# An antibody Fv against BolA-like protein 1 from Perkinsus

The target, BolA-like protein 1 from Perkinsus: MSRATYTAILRKVTDRLKPTLINIIDDSAKHASHAPMRGSDRLETHFRVEVVSDGFKGLNRVQRQKLMYSILSEEMDSNPGGTVHALSMSCKTPDEVNNSNH

The starting Fv, with heavy (HC) and light (LC) chains each numbered sequentially: VH: EVHLQQSGPELVKPGASVKMSCKTSGYTDKNYWSHWMKQSHGKSLEWIGGIQSQVDFTTYNQKFKVRATLTVGRSSSTAYMDLRSLTSEDSAVYYCVRYVPGGGHRVAVWGAGTTVTVSS VL: DIVLTQSPGSLTVSLGQRATISCRASESVTSDGTSNMHWYQQKPGQSPKLLIYRASNLAFGIPARFNGSGSGTDFALTINPVEADDVATYFCQQSRNGRKTFGGGTKLEIK

In silico complex, binder last:
């Protein structure tokens, strides 16, 4: 089973953000029967990504999402060969994680 | 199947603005990318920019960044491009493009184009 | 921006022959072994159609007589055998970092 998109997400986010934590979950199987995803387009389409990085300092939630879309622009399904249709993300700084006791 | 319906032709004077639309039918997902391309008669394509509908993230070709604004209407599955301060060099066909599921692979779906004619 | 130079500007071949179109990028479009170079066909009066993505992968519904190759800065599209339906203009397009530029096009004609 190819994990080319998973591998690209891990490498690009690690290189750009030097995270203290990165967790990538491929949820594509849960969405395989969804009408837009019918057929063999079901591989590596839906990801949940948790990233903890100082690279997010000074950025609000929307700005962090935009930074992630910029980093992963080649993997998005808006480019030929890109497979990522949906990207759910949790983007935090180490300080935000360390100060959260929830 | 998936169809991108673009707004009709525009005939405008220099200095005017136009706002074009691109509605997707046959595809109900509200999380998508729309890209816009310009093609002057007999010439190659130029990428204007792209927009991600979920967070309104935009990326622009620097050549167009000052004069173009991309927006989306998420509930209507419609992408928009507002192009301002038009000159005769803006006379072209403008395409919208999406990549959607189709037959087991990603399929590049292009609209038929919106023809813009800028005349004095 | 990455400039793409196609050659030749136009190409005339006989039915059943091989056509080869090249595209040279001003800087590498290859990232981590993945080449962000794509090929489009545009017939007169129509919108462009994706033929090849990421250098060598056939897009959906594209016949195997279309073949893409190359990496880094040098890429080629080969059509073999050329059929009457292939009369069109062909464009390369790169998408490095999600920003897109196109080659100037190559017009294919049948003699």
């Amino acid at each position: 089973m190819s994990r080319a998109t998973y591998t690209a997400i891990l490498r690009k986010v690690t290189d750009r953000l030097k995270p203290t934590l990165i967790n990538i979950i491929d949820d594509s199987a849960k969405h395989a029967s969804h009408a837009p995803m019918r057929g063999s387009d079901r591989l590596e389409t839906h990801f949940r990504v948790e990233v903890v990085s100082d690279g997010f300092k000074g950025l609000n939630r929307v700005q962090r999402q935009k930074l992630m879309y910029s980093i992963l622009s080649e993997e998005m399904d808006s480019n030929p060969g890109g497979t990522v249709h949906a990207l759910s993300m949790s983007c935090k700084t180490p300080d935000e994680v360390n100060n959260s006791n929830h | 199947e998936v169809h991108l319906q673009q707004s009709g032709p525009e005939l405008v004077k220099p200095g005017a603005s136009v706002k074009m639309s691109c509605k997707t039918s046959g595809y109900t997902d509200k999380n998508y990318w729309s890209h816009w391309m310009k093609q002057s008669h007999g010439k190659s394509l130029e990428w204007i920019g792209g927009i991600q509908s979920q967070v309104d993230f935009t990326t622009y070709n620097q050549k167009f960044k000052v004069r173009a604004t991309l927006t989306v209407g998420r509930s209507s599955s419609t992408a928009y491009m507002d192009l301002r301060s038009l000159t005769s060099e803006d006379s072209a066909v403008y395409y919208c493009v999406r990549y959607v599921p189709g037959g087991g692979h990603r399929v590049a779906v292009w609209g038929a184009g919106t023809t813009v004619t800028v005349s004095s | 921006d990455i400039v793409l130079t196609q050659s030749p500007g136009s190409l005339t071949v006989s039915l059943g022959q091989r056509a080869t179109i090249s595209c040279r990028a001003s800087e590498s479009v290859t990232s981590d072994g993945t080449s962000n170079m794509h090929w489009y066909q545009q017939k007169p009066g129509q919108s462009p159609k994706l033929l090849i993505y990421r250098a060598s992968n056939l897009a959906f519904g594209i016949p195997a007589r279309f073949n893409g190759s190359g990496s880094g800065t040098d890429f080629a599209l080969t059509i073999n055998p050329v059929e009457a339906d292939d009369v069109a203009t062909y464009f390369c397009q790169q998408s490095r970092n999600g920003r897109k530029t196109f080659g100037g096009g190559t017009k294919l004609e049948i003699k």

Every structure and outcome here came from computer prediction, and none from a laboratory measurement.

## The CDR3 loops

The first candidate combined HC G104Q with LC R96L. HC Gly104 had made backbone hydrogen bonds to the target's Ser40 and Asp41, and LC Arg96 a salt bridge to its Glu74. Checked in silico, the pair looked like a downgrade. The glutamine found no steady partner, and the leucine only grazed Glu74. Either loss could have been responsible, and the starting design remained the parent.

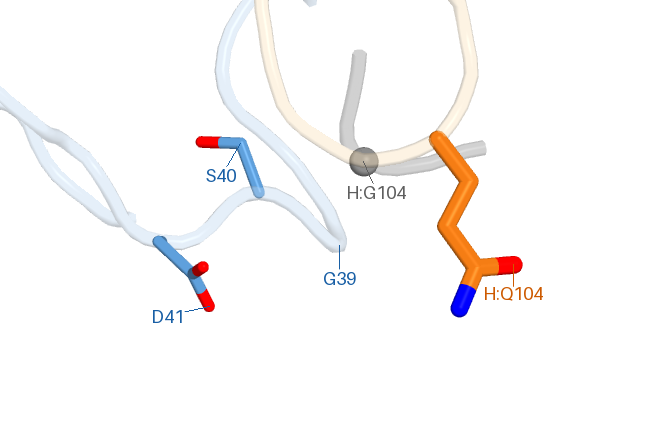
HC G104Q beside the target's Gly39, Ser40 and Asp41, with the old side chain gray, the new one orange and target residues blue. Here and below, any dashes link polar atoms that lie close in one sampled model; only those that persist from model to model count as bonds in the text.

Next came LC K100F, replacing a lysine that hydrogen-bonded to the target's Asn79. The predicted effect on binding was favorable. The phenylalanine packed against Asn79 instead, suggesting that this spot suited a flat, nonpolar ring better than a flexible, charged chain. This candidate became the parent.

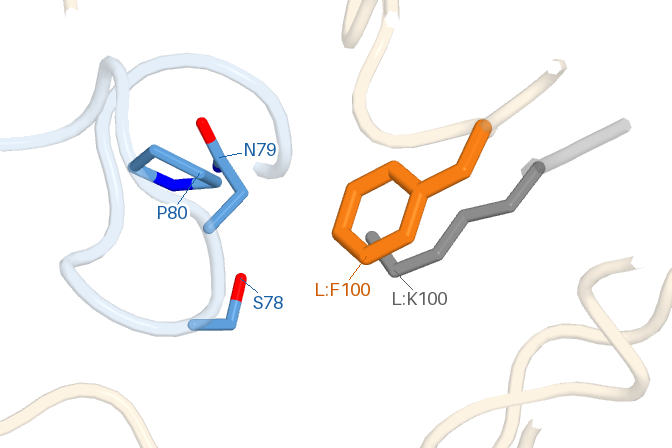
LC K100F with the target's Ser78, Asn79 and Pro80.

LC S95T added a methyl group to a serine that both packed against and hydrogen-bonded to the target's Asn79. Once it was introduced, the Fv was modelled as a weaker binder. Threonine kept both interactions, so the local contacts did not explain the drop, although a salt bridge from HC Asp56 to the target's Lys66 disappeared elsewhere. The serine stayed.

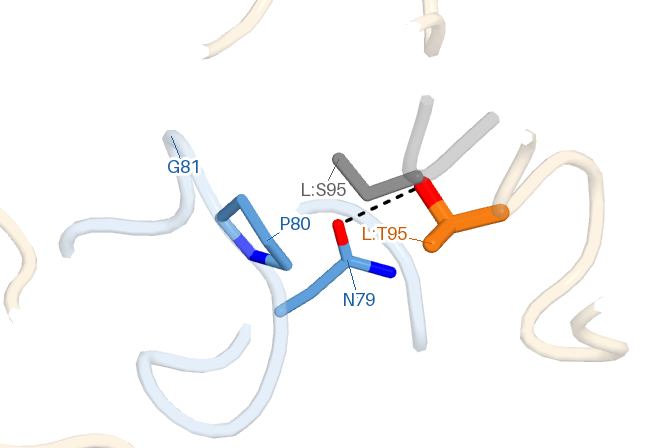
LC S95T with the target's Asn79, Pro80 and Gly81.

## The CDR1 loops and the surroundings of target Pro80

HC W33F was paired with LC D32Y. The tryptophan had packed on the target's Tyr69, Met76 and Ser78, while the aspartate lay against Ala8 and formed a salt bridge with Arg11. As a result of these edits, predicted affinity increased. The smaller HC ring kept only Ser78, but the LC tyrosine stretched along the target's Arg11, Lys12 and Asp15, hydrogen-bonding to the last. An aromatic ring can lie well against the long stems of arginine and lysine, though neither edit was tested alone. Both were carried forward.

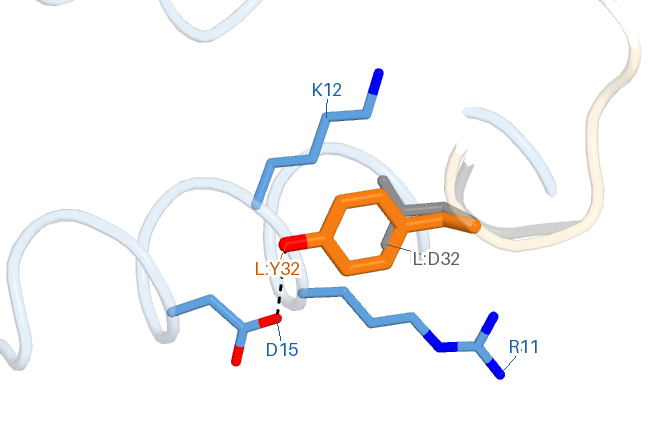
LC D32Y with the target's Arg11, Lys12 and Asp15, the old binder laid onto the new pose.

LC F100I changed the phenylalanine, which by then rested on the target's Pro80. In silico, this came out as a step down. Isoleucine hardly reached Asn79, and LC Ser95 lost its hydrogen bond to that target residue. Being hydrophobic was apparently not enough, and the ring's shape and reach probably mattered. The parent was kept.

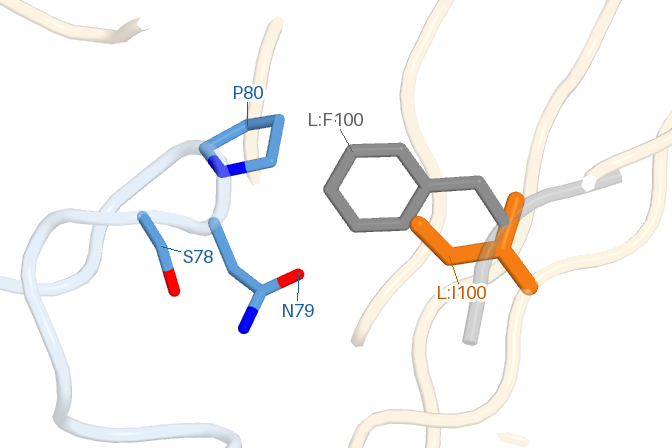
LC F100I with the target's Ser78, Asn79 and Pro80.

HC Y99A and LC Y53N together replaced tyrosines flanking the target's Pro80, the HC one also touching Ser78 and the LC one Gly81. Their computed effect on binding was detrimental. The pose shifted, leaving the alanine against the target's Asp77 and the asparagine only brushing its loop. Removing both rings likely left that loop poorly supported, and neither edit was retained.

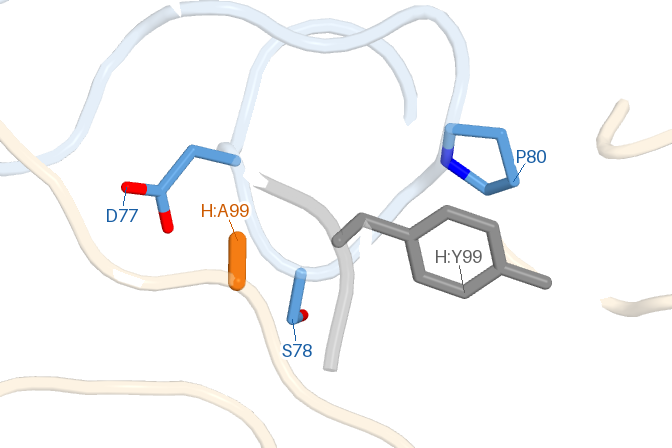
HC Y99A with the target's Asp77, Ser78 and Pro80.

## HC CDR3 and the target loop from Asp77 to Thr83

HC P101Y replaced a proline that made only glancing contact with the target's Asp77 and His85. With it in place, the Fv became a tighter binder in the model. The tyrosine packed on the target's Leu43 and Thr83 and hydrogen-bonded to the backbone of Gly82. HC Arg106 also gained hydrogen bonds to the target backbone at Asp77, Asn79 and Pro80. The ring seemed to fill space that proline had left unused, and this became the parent.

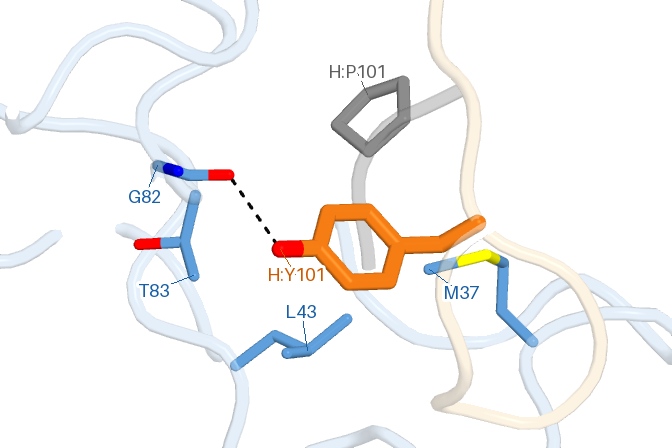
HC P101Y with the target's Met37, Leu43, Gly82 and Thr83, the old binder laid onto the new pose.

HC Y101M then changed that same tyrosine, which touched the target's Leu43, Gly82 and Thr83. Expected affinity decreased as a result. Methionine still reached Leu43 but lost the rest, suggesting that the position benefited from a broad ring carrying a hydrogen-bond donor. Tyrosine stayed.

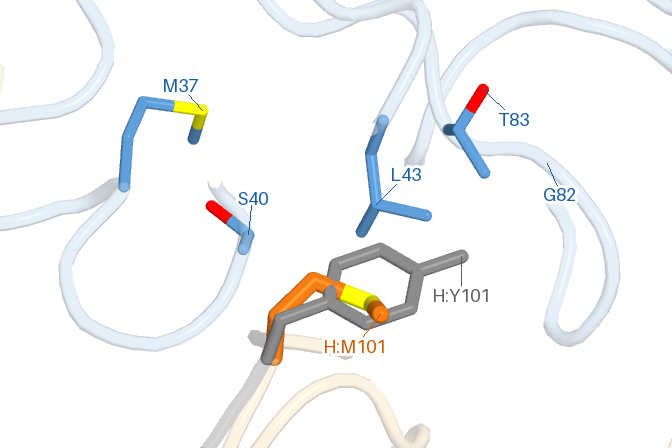
HC Y101M with the target's Met37, Ser40, Leu43, Gly82 and Thr83.

HC Y99E put an acid in place of the tyrosine packed on the target's Pro80. Checked computationally, it looked like a downgrade. Glutamate barely met the target's Asp77 and Ser78, and HC Tyr101 slipped off Leu43. The lost ring packing was a likely cause, perhaps compounded by a negative charge near Asp77. The parent was unchanged.

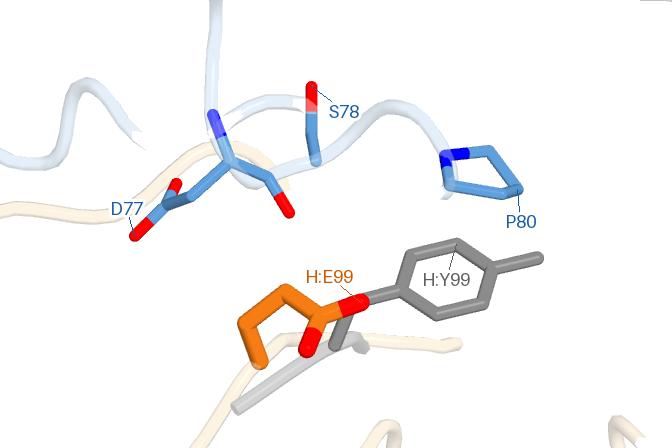
HC Y99E with the target's Asp77, Ser78 and Pro80.

## Around the target's Tyr69, Ser73 and Ser78

The next candidate joined HC H35L to LC G98L. The histidine had hydrogen-bonded to the backbone of the target's Ser78, and the glycine had bonded through its own backbone to Ser73. The predicted effect on binding was strongly detrimental. Each leucine packed against the same serine as its predecessor, but without the hydrogen bond. Nonpolar bulk seemed a poor substitute for these polar contacts, though the blame could not be divided. Both edits were dropped.

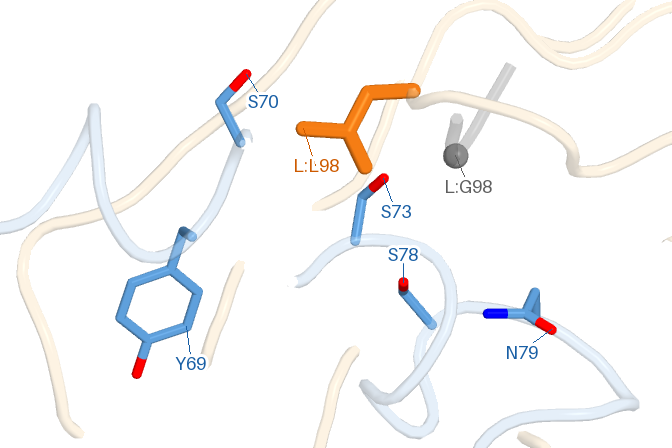
LC G98L with the target's Tyr69, Ser70, Ser73, Ser78 and Asn79.

HC Q52Y/G103F placed rings where the glutamine had no steady contact and the glycine only skimmed the target's Arg38. Once these were introduced, the modelled Fv bound neither more tightly nor more weakly. The tyrosine packed on the target's Tyr69, the phenylalanine found no lasting partner, and HC Asn31 lost a hydrogen bond to the target's His85 backbone. Gain and loss may have cancelled, and the parent stood.

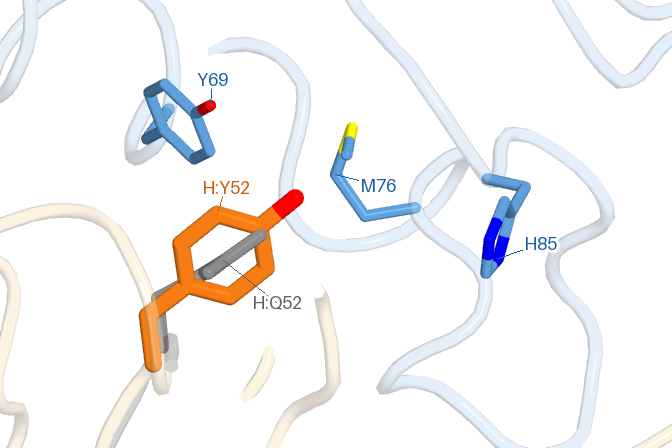
HC Q52Y with the target's Tyr69, Met76 and His85.

HC F33V/Y99H shrank the side chains resting on the target's Ser78 and Pro80, respectively. As a result, computed affinity fell sharply. Both new residues packed on Ser78, but HC position 99 no longer covered Pro80, and HC Tyr101 lost the target's Leu43 and Gly82. The smaller pair may have let HC CDR3 settle differently. Neither was kept.

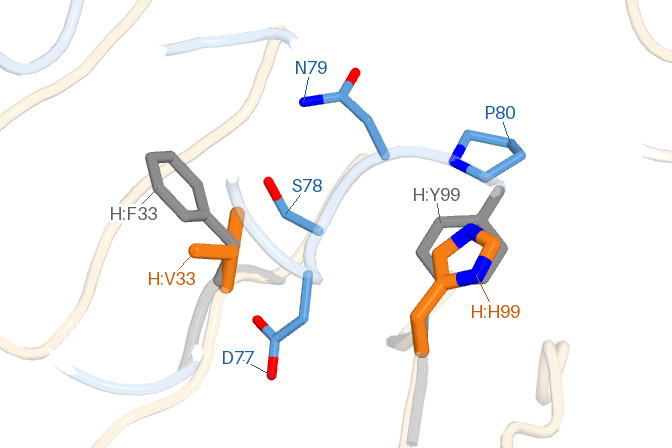
HC F33V/Y99H with the target's Asp77, Ser78, Asn79 and Pro80.

LC R96Q/G98D altered the arginine salt-bridged to the target's Glu74 and the glycine hydrogen-bonded to Ser73. In silico, this looked like a major downgrade. Glutamine scarcely touched Glu74, aspartate merely packed on Ser73, and the intervening LC Asn97 lost its backbone hydrogen bonds to both. Removing a positive charge and adding a negative one near a glutamate plausibly unseated the loop, as might losing glycine's flexibility. The parent was retained.

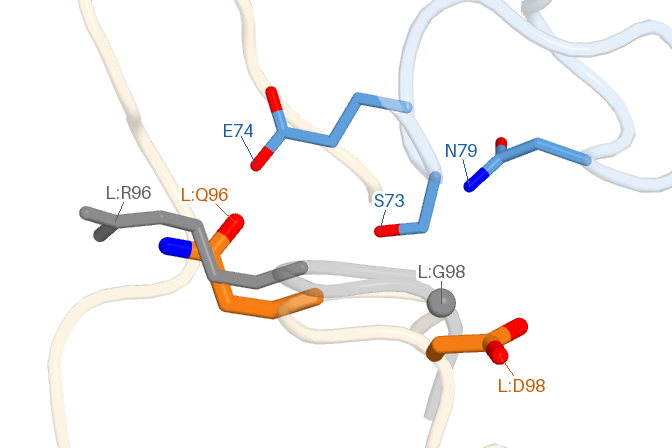
LC R96Q/G98D with the target's Ser73, Glu74 and Asn79.

HC Y99D/G104Y replaced the tyrosine on the target's Pro80 and a glycine lightly touching Ser40 and Leu43. The modelled effect on binding was severely detrimental. The Fv took a different pose, in which the aspartate had no steady contact and the new tyrosine just grazed the target's Asp26. Losing the ring on Pro80 again seemed costly, although bulk at the glycine could also have contributed. These edits were discarded.

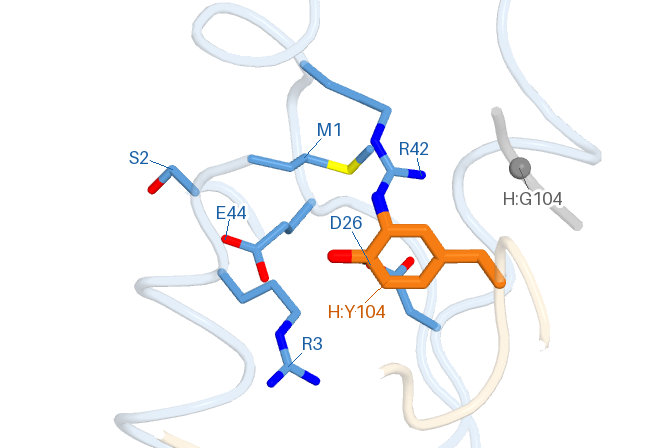
HC G104Y with the target's Met1, Ser2, Arg3, Asp26, Arg42 and Glu44, the old binder laid onto the new pose.

## The LC beside the target's Asn79 and Glu74

LC S95T returned on the current parent, where the serine hydrogen-bonded to the target's Asn79 through both backbone and side chain. With the edit introduced, the Fv was predicted to bind about as well as before. Threonine preserved those bonds and added packing on the target's Pro80, while HC Tyr101 exchanged the target's Leu43 and Thr83 for Arg42. The methyl's cost apparently depended on the surrounding design, but it helped in neither setting. Serine remained.

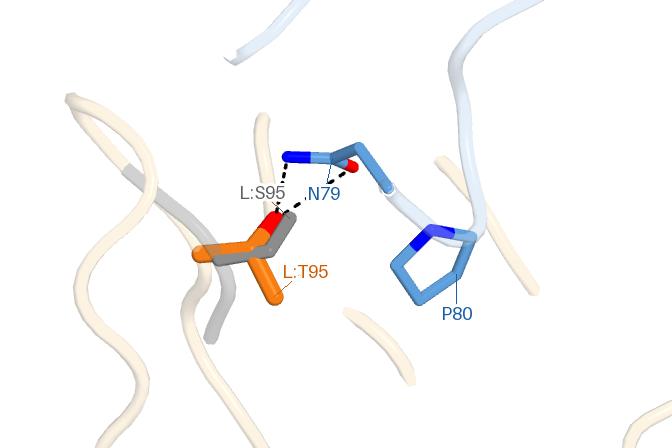
LC S95T with the target's Asn79 and Pro80.

LC N36R replaced an asparagine that packed against and hydrogen-bonded to the target's Glu74. Predicted affinity held. Arginine formed a salt bridge with Glu74 and reached the target backbone there and at Gly81, but the HC lost contacts with the target's Leu43, Lys66 and His85. Those losses may have offset the new bonds, and the edit was not adopted.

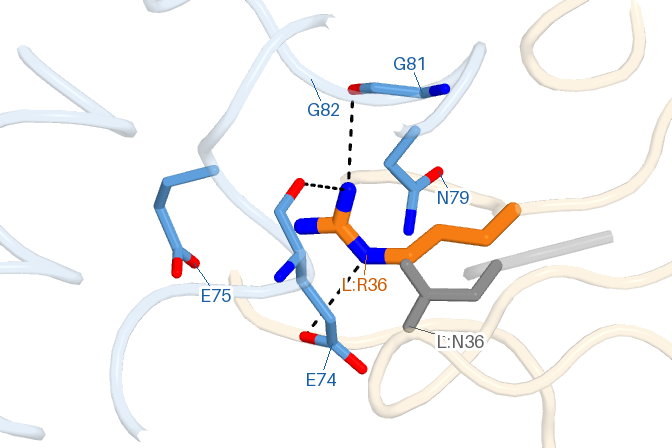
LC N36R with the target's Glu74, Glu75, Asn79, Gly81 and Gly82.

## What the target wanted

The best design carried HC W33F/P101Y and LC D32Y/K100F. It was predicted to bind far better than the starting Fv, with moderate confidence in the modelled interface.

Its sequence: VH: EVHLQQSGPELVKPGASVKMSCKTSGYTDKNYFSHWMKQSHGKSLEWIGGIQSQVDFTTYNQKFKVRATLTVGRSSSTAYMDLRSLTSEDSAVYYCVRYVYGGGHRVAVWGAGTTVTVSS VL: DIVLTQSPGSLTVSLGQRATISCRASESVTSYGTSNMHWYQQKPGQSPKLLIYRASNLAFGIPARFNGSGSGTDFALTINPVEADDVATYFCQQSRNGRFTFGGGTKLEIK

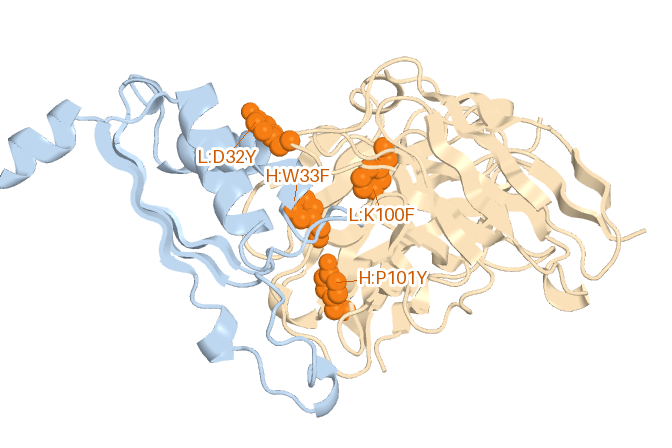
The whole final complex, with the target pale blue, the binder pale orange and side chains differing from the start as orange spheres.

The predictions favored aromatic rings around the target loop from Asp77 to Thr83: HC Tyr99 and LC Phe100 on Pro80, and HC Tyr101 against Leu43 and Thr83, with a hydrogen bond to Gly82. HC Phe33 on the target's Ser78 and LC Tyr32 along its Arg11, Lys12 and Asp15 were favored as a pair.

They also favored keeping the polar contacts among those rings. HC His35 and HC Arg106 bonded to the target loop's backbone, and LC Ser95 to Asn79. LC Arg96 supplied a positive charge for the target's Glu74, while the backbones of LC Asn97 and LC Gly98 held Ser73.

The models argued against nonaromatic replacements at LC 100 or HC 101, and against smaller or acidic residues at HC 99. Candidates that removed LC Arg96 or enlarged LC Gly98 or HC Gly104 also fared worse, though always with a second edit present. Extra contacts did not guarantee a predicted gain when others were lost elsewhere.